Mutating a minibinder against a YkgJ family protein

The target was a YkgJ family cysteine cluster protein from Weeksellaceae.

Target sequence: MNNIEYEVLAKDVEDIANGFANCCKKGCAFCCYQMIEVYDFEKESIIVGLRKLSKEIRDEIRVNLDKWFDFFNANTPENKILDEHDTIQNFINISLTKKEKCPLLINNQCSIYANRPLTCRIHSVESSPGKCEADPYRQSSPKSNNLRSHVIQYIIELNLNKSELLFLPFLIAEEIKTNKKIKPLKKLYI

Starting binder sequence: QSKSMLATVPDDEDVDEFLKKAVKELAKKLFDIDEDPDLKILDKKSESDDDFVDIVMRAEVNGKLVEVSVFFFKGKLFLSLRKA

Folding the sequences together gives this model.
């Protein structure tokens, strides 16, 4: 699936998700304190979004990215290949507990809103957005979770059941340089 | 081991008839079948409201077990079949 085909699908899915009863809207940023993982098929869209940004916003993202990698490096094993099964789960729990924010969150808005990761486009809660602030583990609505699962399975199947999953900040670092150490992270095929 | 589709169901078409046709089409691809397959539903778990349907079924296609997953919302259909 090329990026043009991906963006057509992602926009159609976003329109479906926006049709669900929800209280989510642009400028609500509580879910940006969750650990965001992205698939390899999302990379080009996200990079396109990053390349549209002004120098000022890219510099702010770099500051956030440096903080994120300091946090990641302090909370993961030294001198070992990190893998999804052992390191990801432990790190996700630490990240949620400490409410570490997405590096793309600038002035309480996603800086690449139009090119958001698929999970971010679909995520919604039906009511009481204050619960999102109080509980960073809050799940998306059943409709949003079901839509996400079906869409991801559909895309993975189109890619012959081969996809890679990574933390969003690692993808951002491919386009916006950090001066922090980037530890090797073992990718998990699904 | 699986086959999926995304479709928009035409406004003038019965969703159940569309779904039955779509499941058989995917089953033909999954099992490399040329003729109309025999589809037998073994069990079904569903959740629905006005415009929303989410179904998980266990079924047999010519005696072979599959799991069928269906998501339908406002004319958009996601369907997958997986060999059990």
């Amino acid at each position: 699936m090329n990026n043009i085909e991906y963006e057509v699908l992602a926009k159609d899915v976003e329109d479906i998700a926006n049709g669900f009863a929800n209280c989510c809207k642009k400028g609500c940023a509580f879910c940006c304190y969750q650990m965001i993982e992205v698939y390899d098929f999302e990379k080009e869209s996200i990079i396109v979004g990053l390349r549209k940004l002004s120098k000022e916003i890219r510099d702010e993202i770099r500051v956030n990215l440096d903080k994120w990698f300091d946090f990641f490096n302090a909370n993961t094993p030294e001198n070992k290949i990190l893998d999804e099964h052992d390191t990801i789960q432990n790190f996700i729990n630490i990240s949620l507990t400490k409410k570490e924010k997405c590096p793309l969150l600038i002035n309480n808005q996603c800086s690449i809103y139009a090119n958001r990761p698929l999970t971010c486009r679909i995520h919604s809660v039906e009511s009481s957005p204050g619960k999102c602030e109080a509980d960073p583990y809050r799940q998306s609505s059943p409709k949003s979770n079901n839509l996400r699962s079906h869409v991801i399975q559909y895309i993975i199947e189109l890619n012959l059941n081969k996809s890679e999953l990574l933390f969003l900040p690692f993808l951002i670092a491919e386009e916006i340089k950090t001066n922090k150490k980037i530890k090797p992270l073992k990718k998990l095929y699904i | 081991q699986s086959k999926s589709m995304l479709a928009t169901v035409p406004d003038d078409e019965d969703v159940d008839e569309f779904l039955k046709k779509a499941v058989k089409e995917l089953a033909k691809k999954l099992f490399d079948i040329d003729e109309d397959p025999d589809l037998k539903i073994l069990d079904k778990k569903s959740e629905s409201d006005d415009d929303f349907v989410d179904i998980v079924m266990r079924a047999e296609v010519n005696g072979k077990l599959v799991e069928v997953s269906v998501f339908f919302f406002k004319g958009k259909l996601f369907l997958s079949l997986r060999k059990a």

All structures and binding effects here were computed, and only experiments could confirm them.

The first step, F71K/F73M/F78L, replaced three phenylalanines in the binder's fourth and fifth strands. Their contacts were unknown, since the starting design, the first parent, could not be placed reliably on the target. After these mutations, the binder was predicted to bind more loosely. Its placement remained uncertain, so no contact explained the decline.

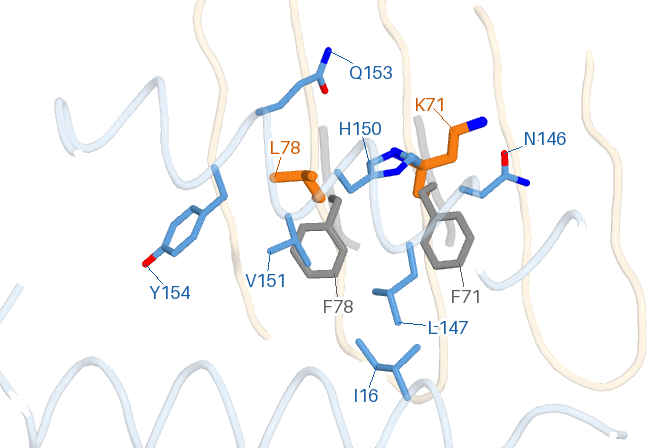
F78L and F71K near target Ile16, Leu147, His150 and Tyr154, with old side chains in gray, new ones in orange and target residues in blue. These views use one predicted model apiece and draw its polar contacts as dashes; a bond that most other predictions lack is treated as absent in the text.

Step two changed binder Phe71 alone, with F71T, again without known contacts. In the prediction, this appeared to impair binding, and no dependable binding mode emerged. Since lysine had also been part of a weaker variant, the position may prefer a large hydrophobic side chain.

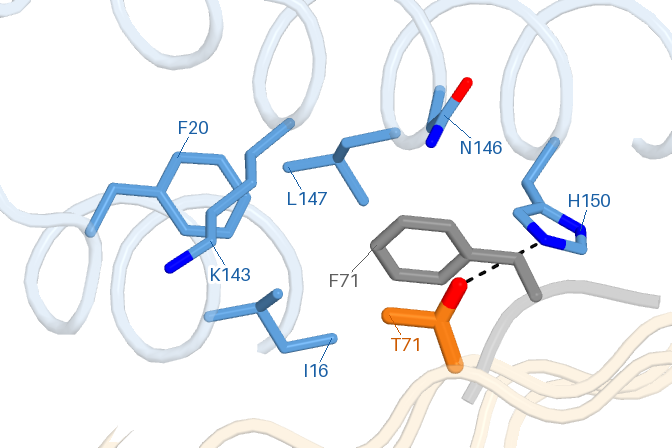
F71T near target Ile16, Phe20, Leu147 and His150.

Next, S2G/D36E/S80T altered the first strand, a loop and the fifth strand of the still unplaced parent. This variant was predicted to bind more tightly and became the new parent. It had a defined position on the target: binder Thr80 packed against target Gln153, Gly2 grazed target Glu157, and Glu36 made no lasting contact. Threonine's branched side chain suits a strand and may have helped, but no mutation was tested alone.

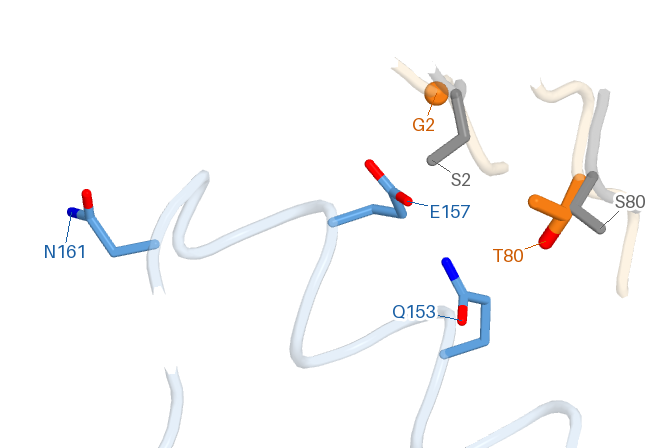
S2G and S80T near target Gln153, Glu157 and Asn161.

K76E reversed the charge of binder Lys76, a fifth-strand residue that lay against target Ile16. For the binder carrying it, the modelled association was strongly disfavored relative to the parent, and its placement became unreliable. Glutamate offers a shorter hydrocarbon stretch for packing, and acidic target residues nearby, such as Asp12, may have repelled it.

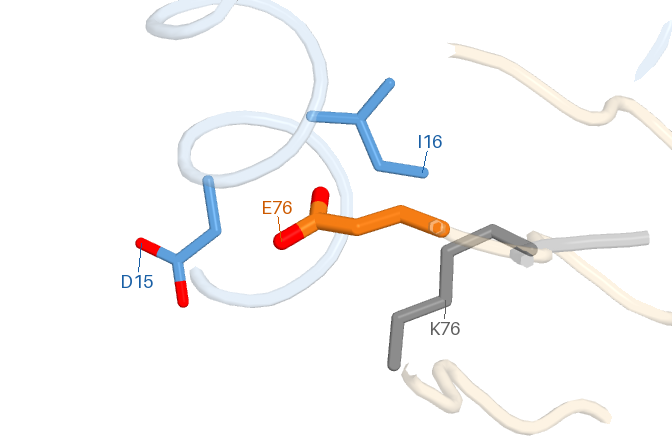
K76E near target Asp15 and Ile16.

F52Y added a hydroxyl to binder Phe52, which rested on target Lys143 from the third strand. Under this mutation, the predicted affinity moved upward, and the variant became the parent. Tyr52 kept that packing and formed a hydrogen bond to target Asn146, while binder Phe71 now packed on target Ile16. The tyrosine probably helped by reaching a polar partner without giving up the ring.

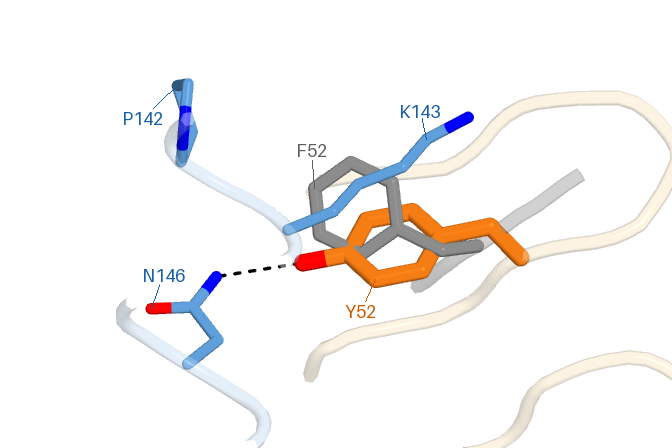
F52Y near target Pro142, Lys143 and Asn146.

Step six, M5R, replaced a first-strand methionine that only brushed target Tyr154. Afterward, the binder was expected to bind much as before, so the parent stayed. Arg5 was just as peripheral, which probably explains the tolerance. A hydrogen bond appeared between the binder's Gly2 backbone and target Glu157, without evident benefit.

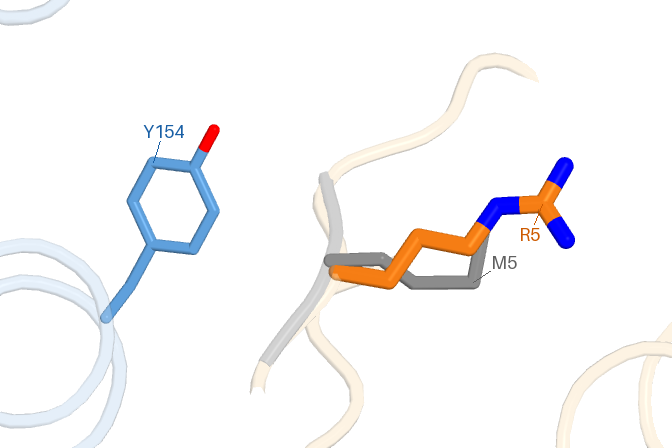
M5R near target Tyr154.

L6Y/D54E/F73Q changed three contact residues. Binder Leu6 packed on target Tyr154, Asp54 lay against target Asn146 and hydrogen-bonded to His150, and Phe73 covered target Ile16, Gly19 and Phe20. The combination appeared to impair predicted binding severely, leaving no trustworthy placement. Putting polar glutamine over a hydrophobic patch was a plausible cause, though the other mutations could have contributed.

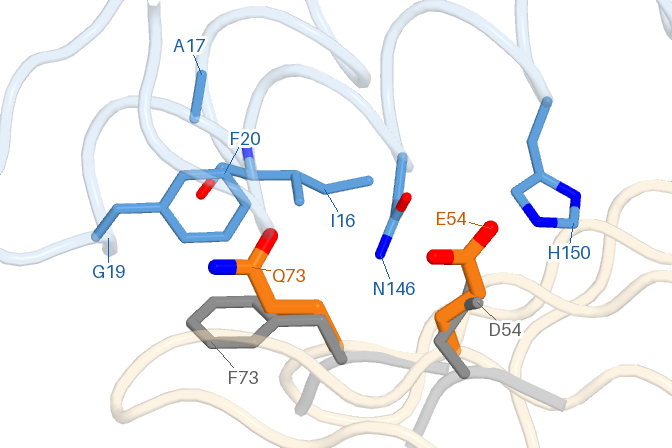
F73Q and D54E, with the variant laid onto the parent's pose, near target Ile16, Gly19, Phe20, Asn146 and His150.

F78V shrank binder Phe78, whose ring sat among target Leu147, His150, Val151 and Tyr154. This variant was computed to bind far less tightly than the parent and could not be positioned with confidence. Valine is hydrophobic too, but it was probably too short to fill the space between these helical side chains. Size seemed to matter here as well as chemistry.

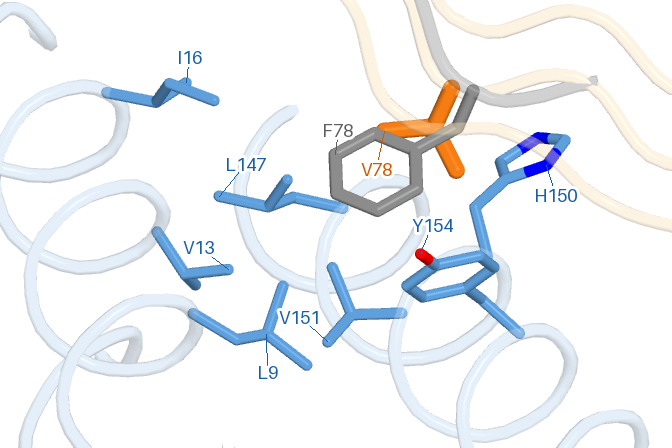
F78V near target Leu147, His150, Val151 and Tyr154.

Step nine was L6H/E17D. Binder Leu6 leaned on target Tyr154, while Glu17, in the binder's first helix, had no persistent target contact. For the binder carrying this pair, the predicted association was favored over the parent, and both mutations were carried forward. His6 still packed on Tyr154 and added a hydrogen bond to target Asp12, and binder Lys76 gained packing and a salt bridge with that same aspartate. Histidine can pack as a ring while donating a hydrogen bond, making it the likelier contributor, though it was not tested alone. Asp17 stayed out of the interface.

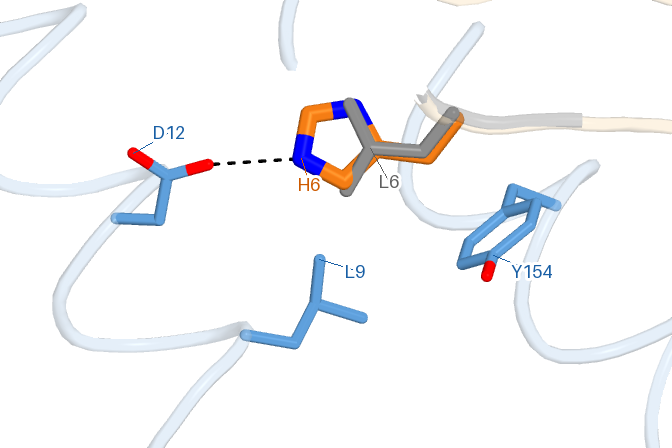
L6H near target Leu9, Asp12 and Tyr154.

G2N/K76V replaced binder Gly2, at the fringe by target Glu157, and Lys76, which now packed on target Asp12 and Ile16 and paired with the aspartate's charge. Under these mutations, the modelled affinity fell steeply, and the binding mode became uncertain. Valine cannot form that salt bridge. Together with K76E, this suggested a need for a long, positive side chain at position 76, although G2N may have shared the blame.

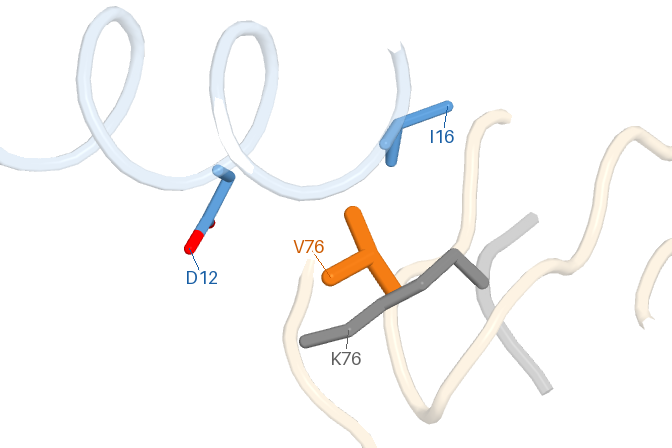
K76V near target Asp12 and Ile16.

In H6V/E47R/F78S, the binder residues replaced were His6, which linked target Asp12 and Tyr154; Glu47, which skimmed target Pro142 and Asn146 from the second strand; and Phe78, nestled among target Leu9, Leu147, His150, Val151 and Tyr154. After these mutations, the binder was predicted to bind much more loosely, with no reliable placement. Given the F78V result, a small polar serine might have been enough to cause this. Valine also could not supply the histidine's hydrogen bond, and the effect of Arg47 could not be separated.

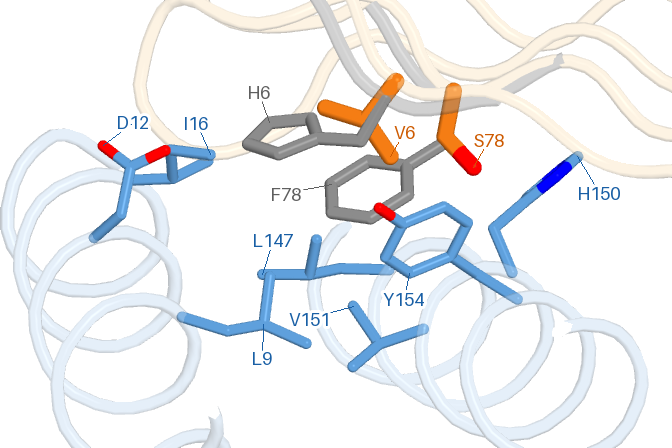
F78S and H6V, with the variant laid onto the parent's pose, near target Leu9, Asp12, Leu147, His150, Val151 and Tyr154.

K3H/S4W/H6D reworked the binder's first strand, where Lys3 grazed target Glu157, Ser4 packed on target Tyr154 and Glu157, and His6 engaged target Asp12 and Tyr154. These mutations appeared to weaken predicted binding greatly. His3 and Asp6 held no steady contacts, and Trp4 kept only Tyr154. Elsewhere, binder Lys76 lost its hold on target Asp12, and Phe78 lost target His150. Repulsion between Asp6 and target Asp12, or crowding by the tryptophan, could have shifted the strand and its neighbors.

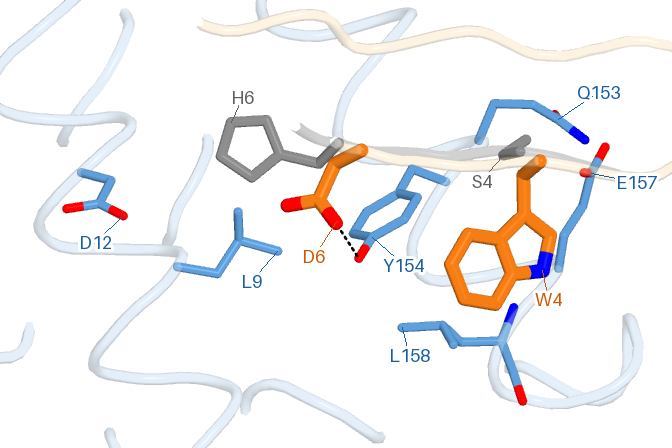
S4W and H6D near target Asp12, Tyr154 and Glu157.

K3Q removed the charge from binder Lys3, which made only glancing contact with target Glu157. The variant was predicted to bind about as tightly as the parent and was not kept. Gln3 remained marginal, while binder Arg82 formed a salt bridge with Glu157. Either the lysine had contributed little or the arginine compensated for it.

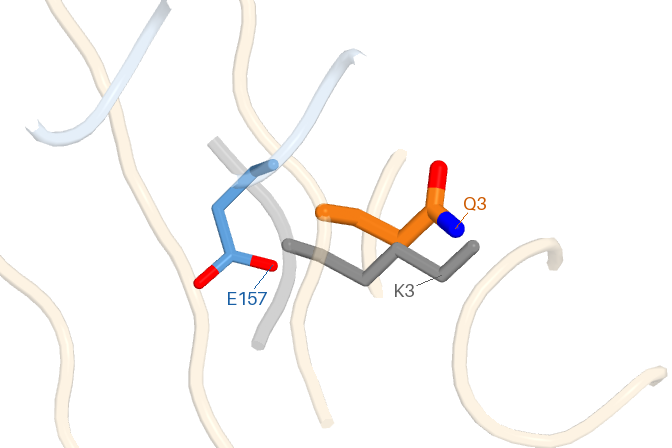
K3Q near target Glu157.

F73Y modified binder Phe73, the fourth-strand ring lying over target Ile16, Gly19 and Phe20. For the binder carrying it, the computed association was more favorable, and it became the parent. Tyr73 retained all that packing and hydrogen-bonded to the backbone of target Gly19. Glycine's lack of a side chain leaves the helix backbone accessible, which probably let the hydroxyl reach it. Unlike the methionine and glutamine tried earlier, tyrosine preserved the aromatic surface.

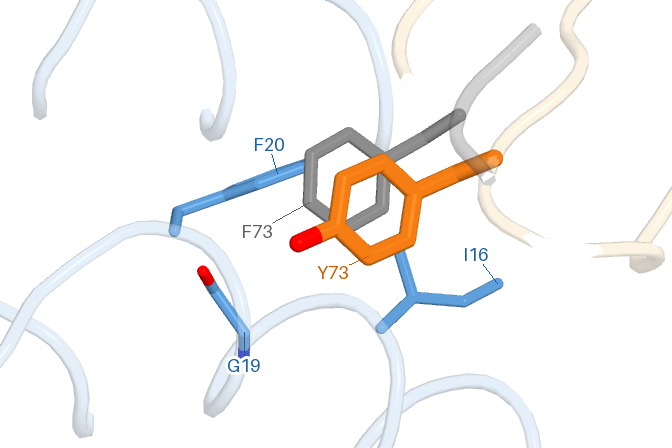
F73Y near target Ile16, Gly19 and Phe20.

D54E, tried this time by itself, lengthened binder Asp54, a third-strand residue now hydrogen-bonded to target Asn146 and His150. Under this mutation, the predicted affinity moved downward. Glu54 kept the bond to His150 but merely packed against Asn146. With the charge unchanged, the extra methylene had probably carried the carboxylate out of position to serve both partners.

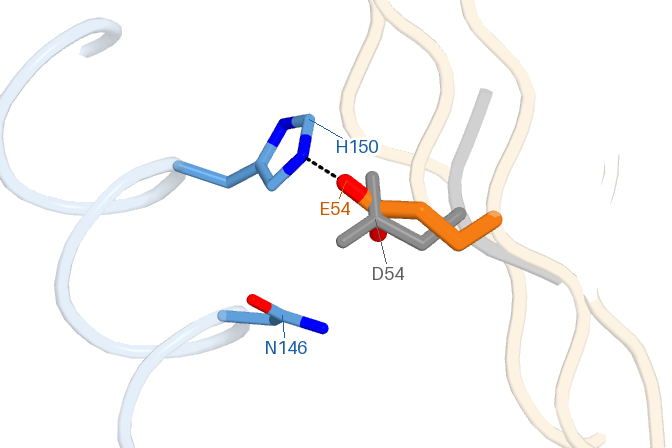
D54E near target Asn146 and His150.

D49E made the same substitution at binder Asp49, which formed a salt bridge from the second strand to target Lys143. After it, the binder was expected to bind as before, and the parent was retained. Glu49 kept the salt bridge. A flexible lysine can probably follow either acid, whereas the partners of position 54 seemed to demand a particular reach.

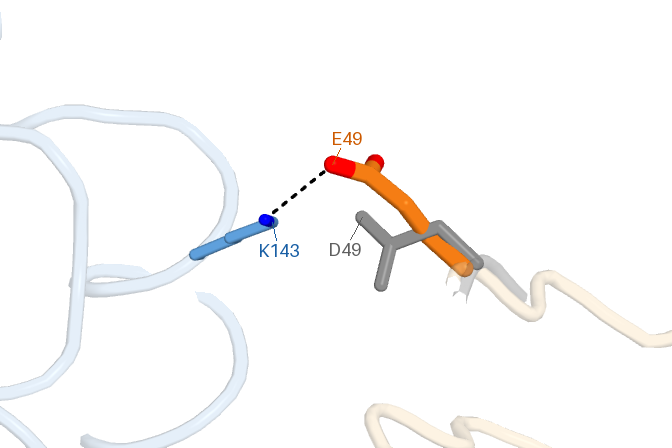
D49E near target Lys143.

S4A/A27G/R82K changed binder Ser4, packed on target Tyr154 and Glu157; Ala27, a helix residue with no steady target contact; and Arg82, lightly touching target Gln153 and Glu157. In the prediction, the set appeared to impair binding. Ala4 kept the packing and Gly27 made no lasting contact, but Lys82 touched only Gln153, and the binder's Gly2 backbone lost a hydrogen bond to Glu157. A weaker grip on that glutamate may have been responsible, or glycine may have destabilized the helix.

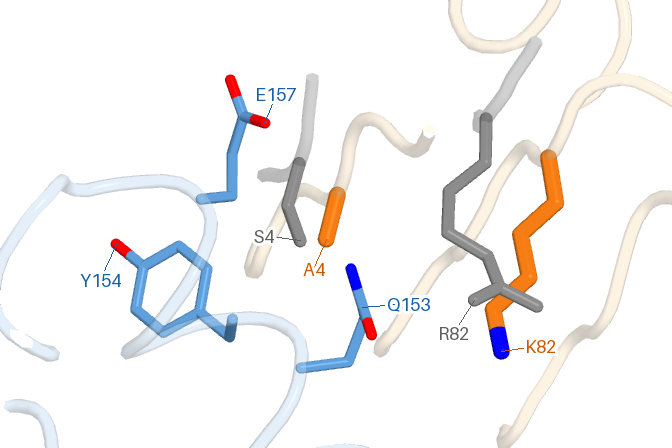
S4A and R82K near target Gln153, Tyr154 and Glu157.

S69A removed the hydroxyl from binder Ser69, a fourth-strand residue just within reach of target His150. This variant was predicted to bind about as tightly as the parent and was not adopted. Ala69 made the same faint contact, suggesting that the hydroxyl mattered little. Binder Thr80 lost its packing on target Gln153 at no clear cost.

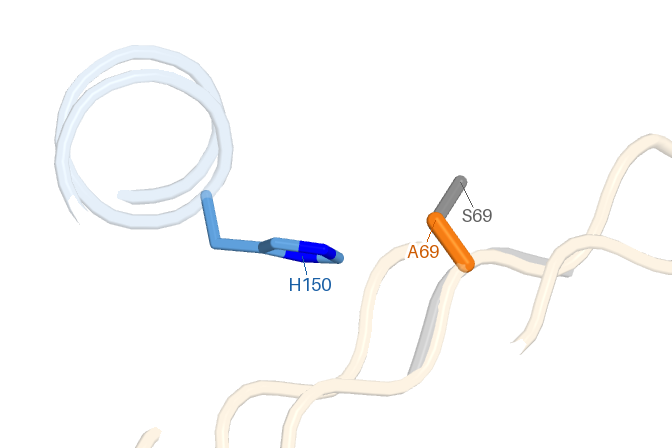
S69A near target His150.

The best design was therefore the parent established at step fourteen, carrying S2G/L6H/E17D/D36E/F52Y/F73Y/S80T. It was predicted to bind far better than the starting design, with a confidently modelled interface.

Final binder sequence: QGKSMHATVPDDEDVDDFLKKAVKELAKKLFDIDEEPDLKILDKKSESDDDYVDIVMRAEVNGKLVEVSVFFYKGKLFLTLRKA

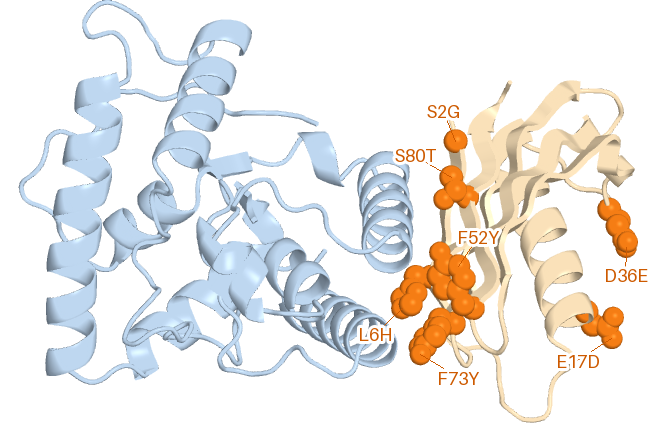
The final complex, with the target in pale blue, the binder in pale orange and side chains that differ from the start as orange spheres.

Overall, the predictions favored a binder that laid an aromatic sheet face across the target's helices. Binder Phe78 fitted among target Leu9, His150, Val151 and Tyr154, and Phe71 covered target Ile16, Leu147 and His150. Tyrosines were preferred at binder positions 52 and 73, where the rings packed while the hydroxyls reached target Asn146 and the Gly19 backbone, respectively.

Around this core, the models favored binder His6 and Lys76 facing target Asp12, a short aspartate at position 54 for target Asn146 and His150, and either acid at position 49 for target Lys143. Binder Gly2, Ser4 and Thr80 lined the edge by target Gln153, Tyr154 and Glu157, though their individual worth was unresolved, and positions 3, 5 and 69 tolerated the substitutions tried. The predictions argued against shrinking Phe71 or Phe78, lengthening Asp54 and making position 76 acidic. Less certainly, since these came only in combinations, they also disfavored losing the ring at position 73, an acid at position 6 and a bulky residue at position 4.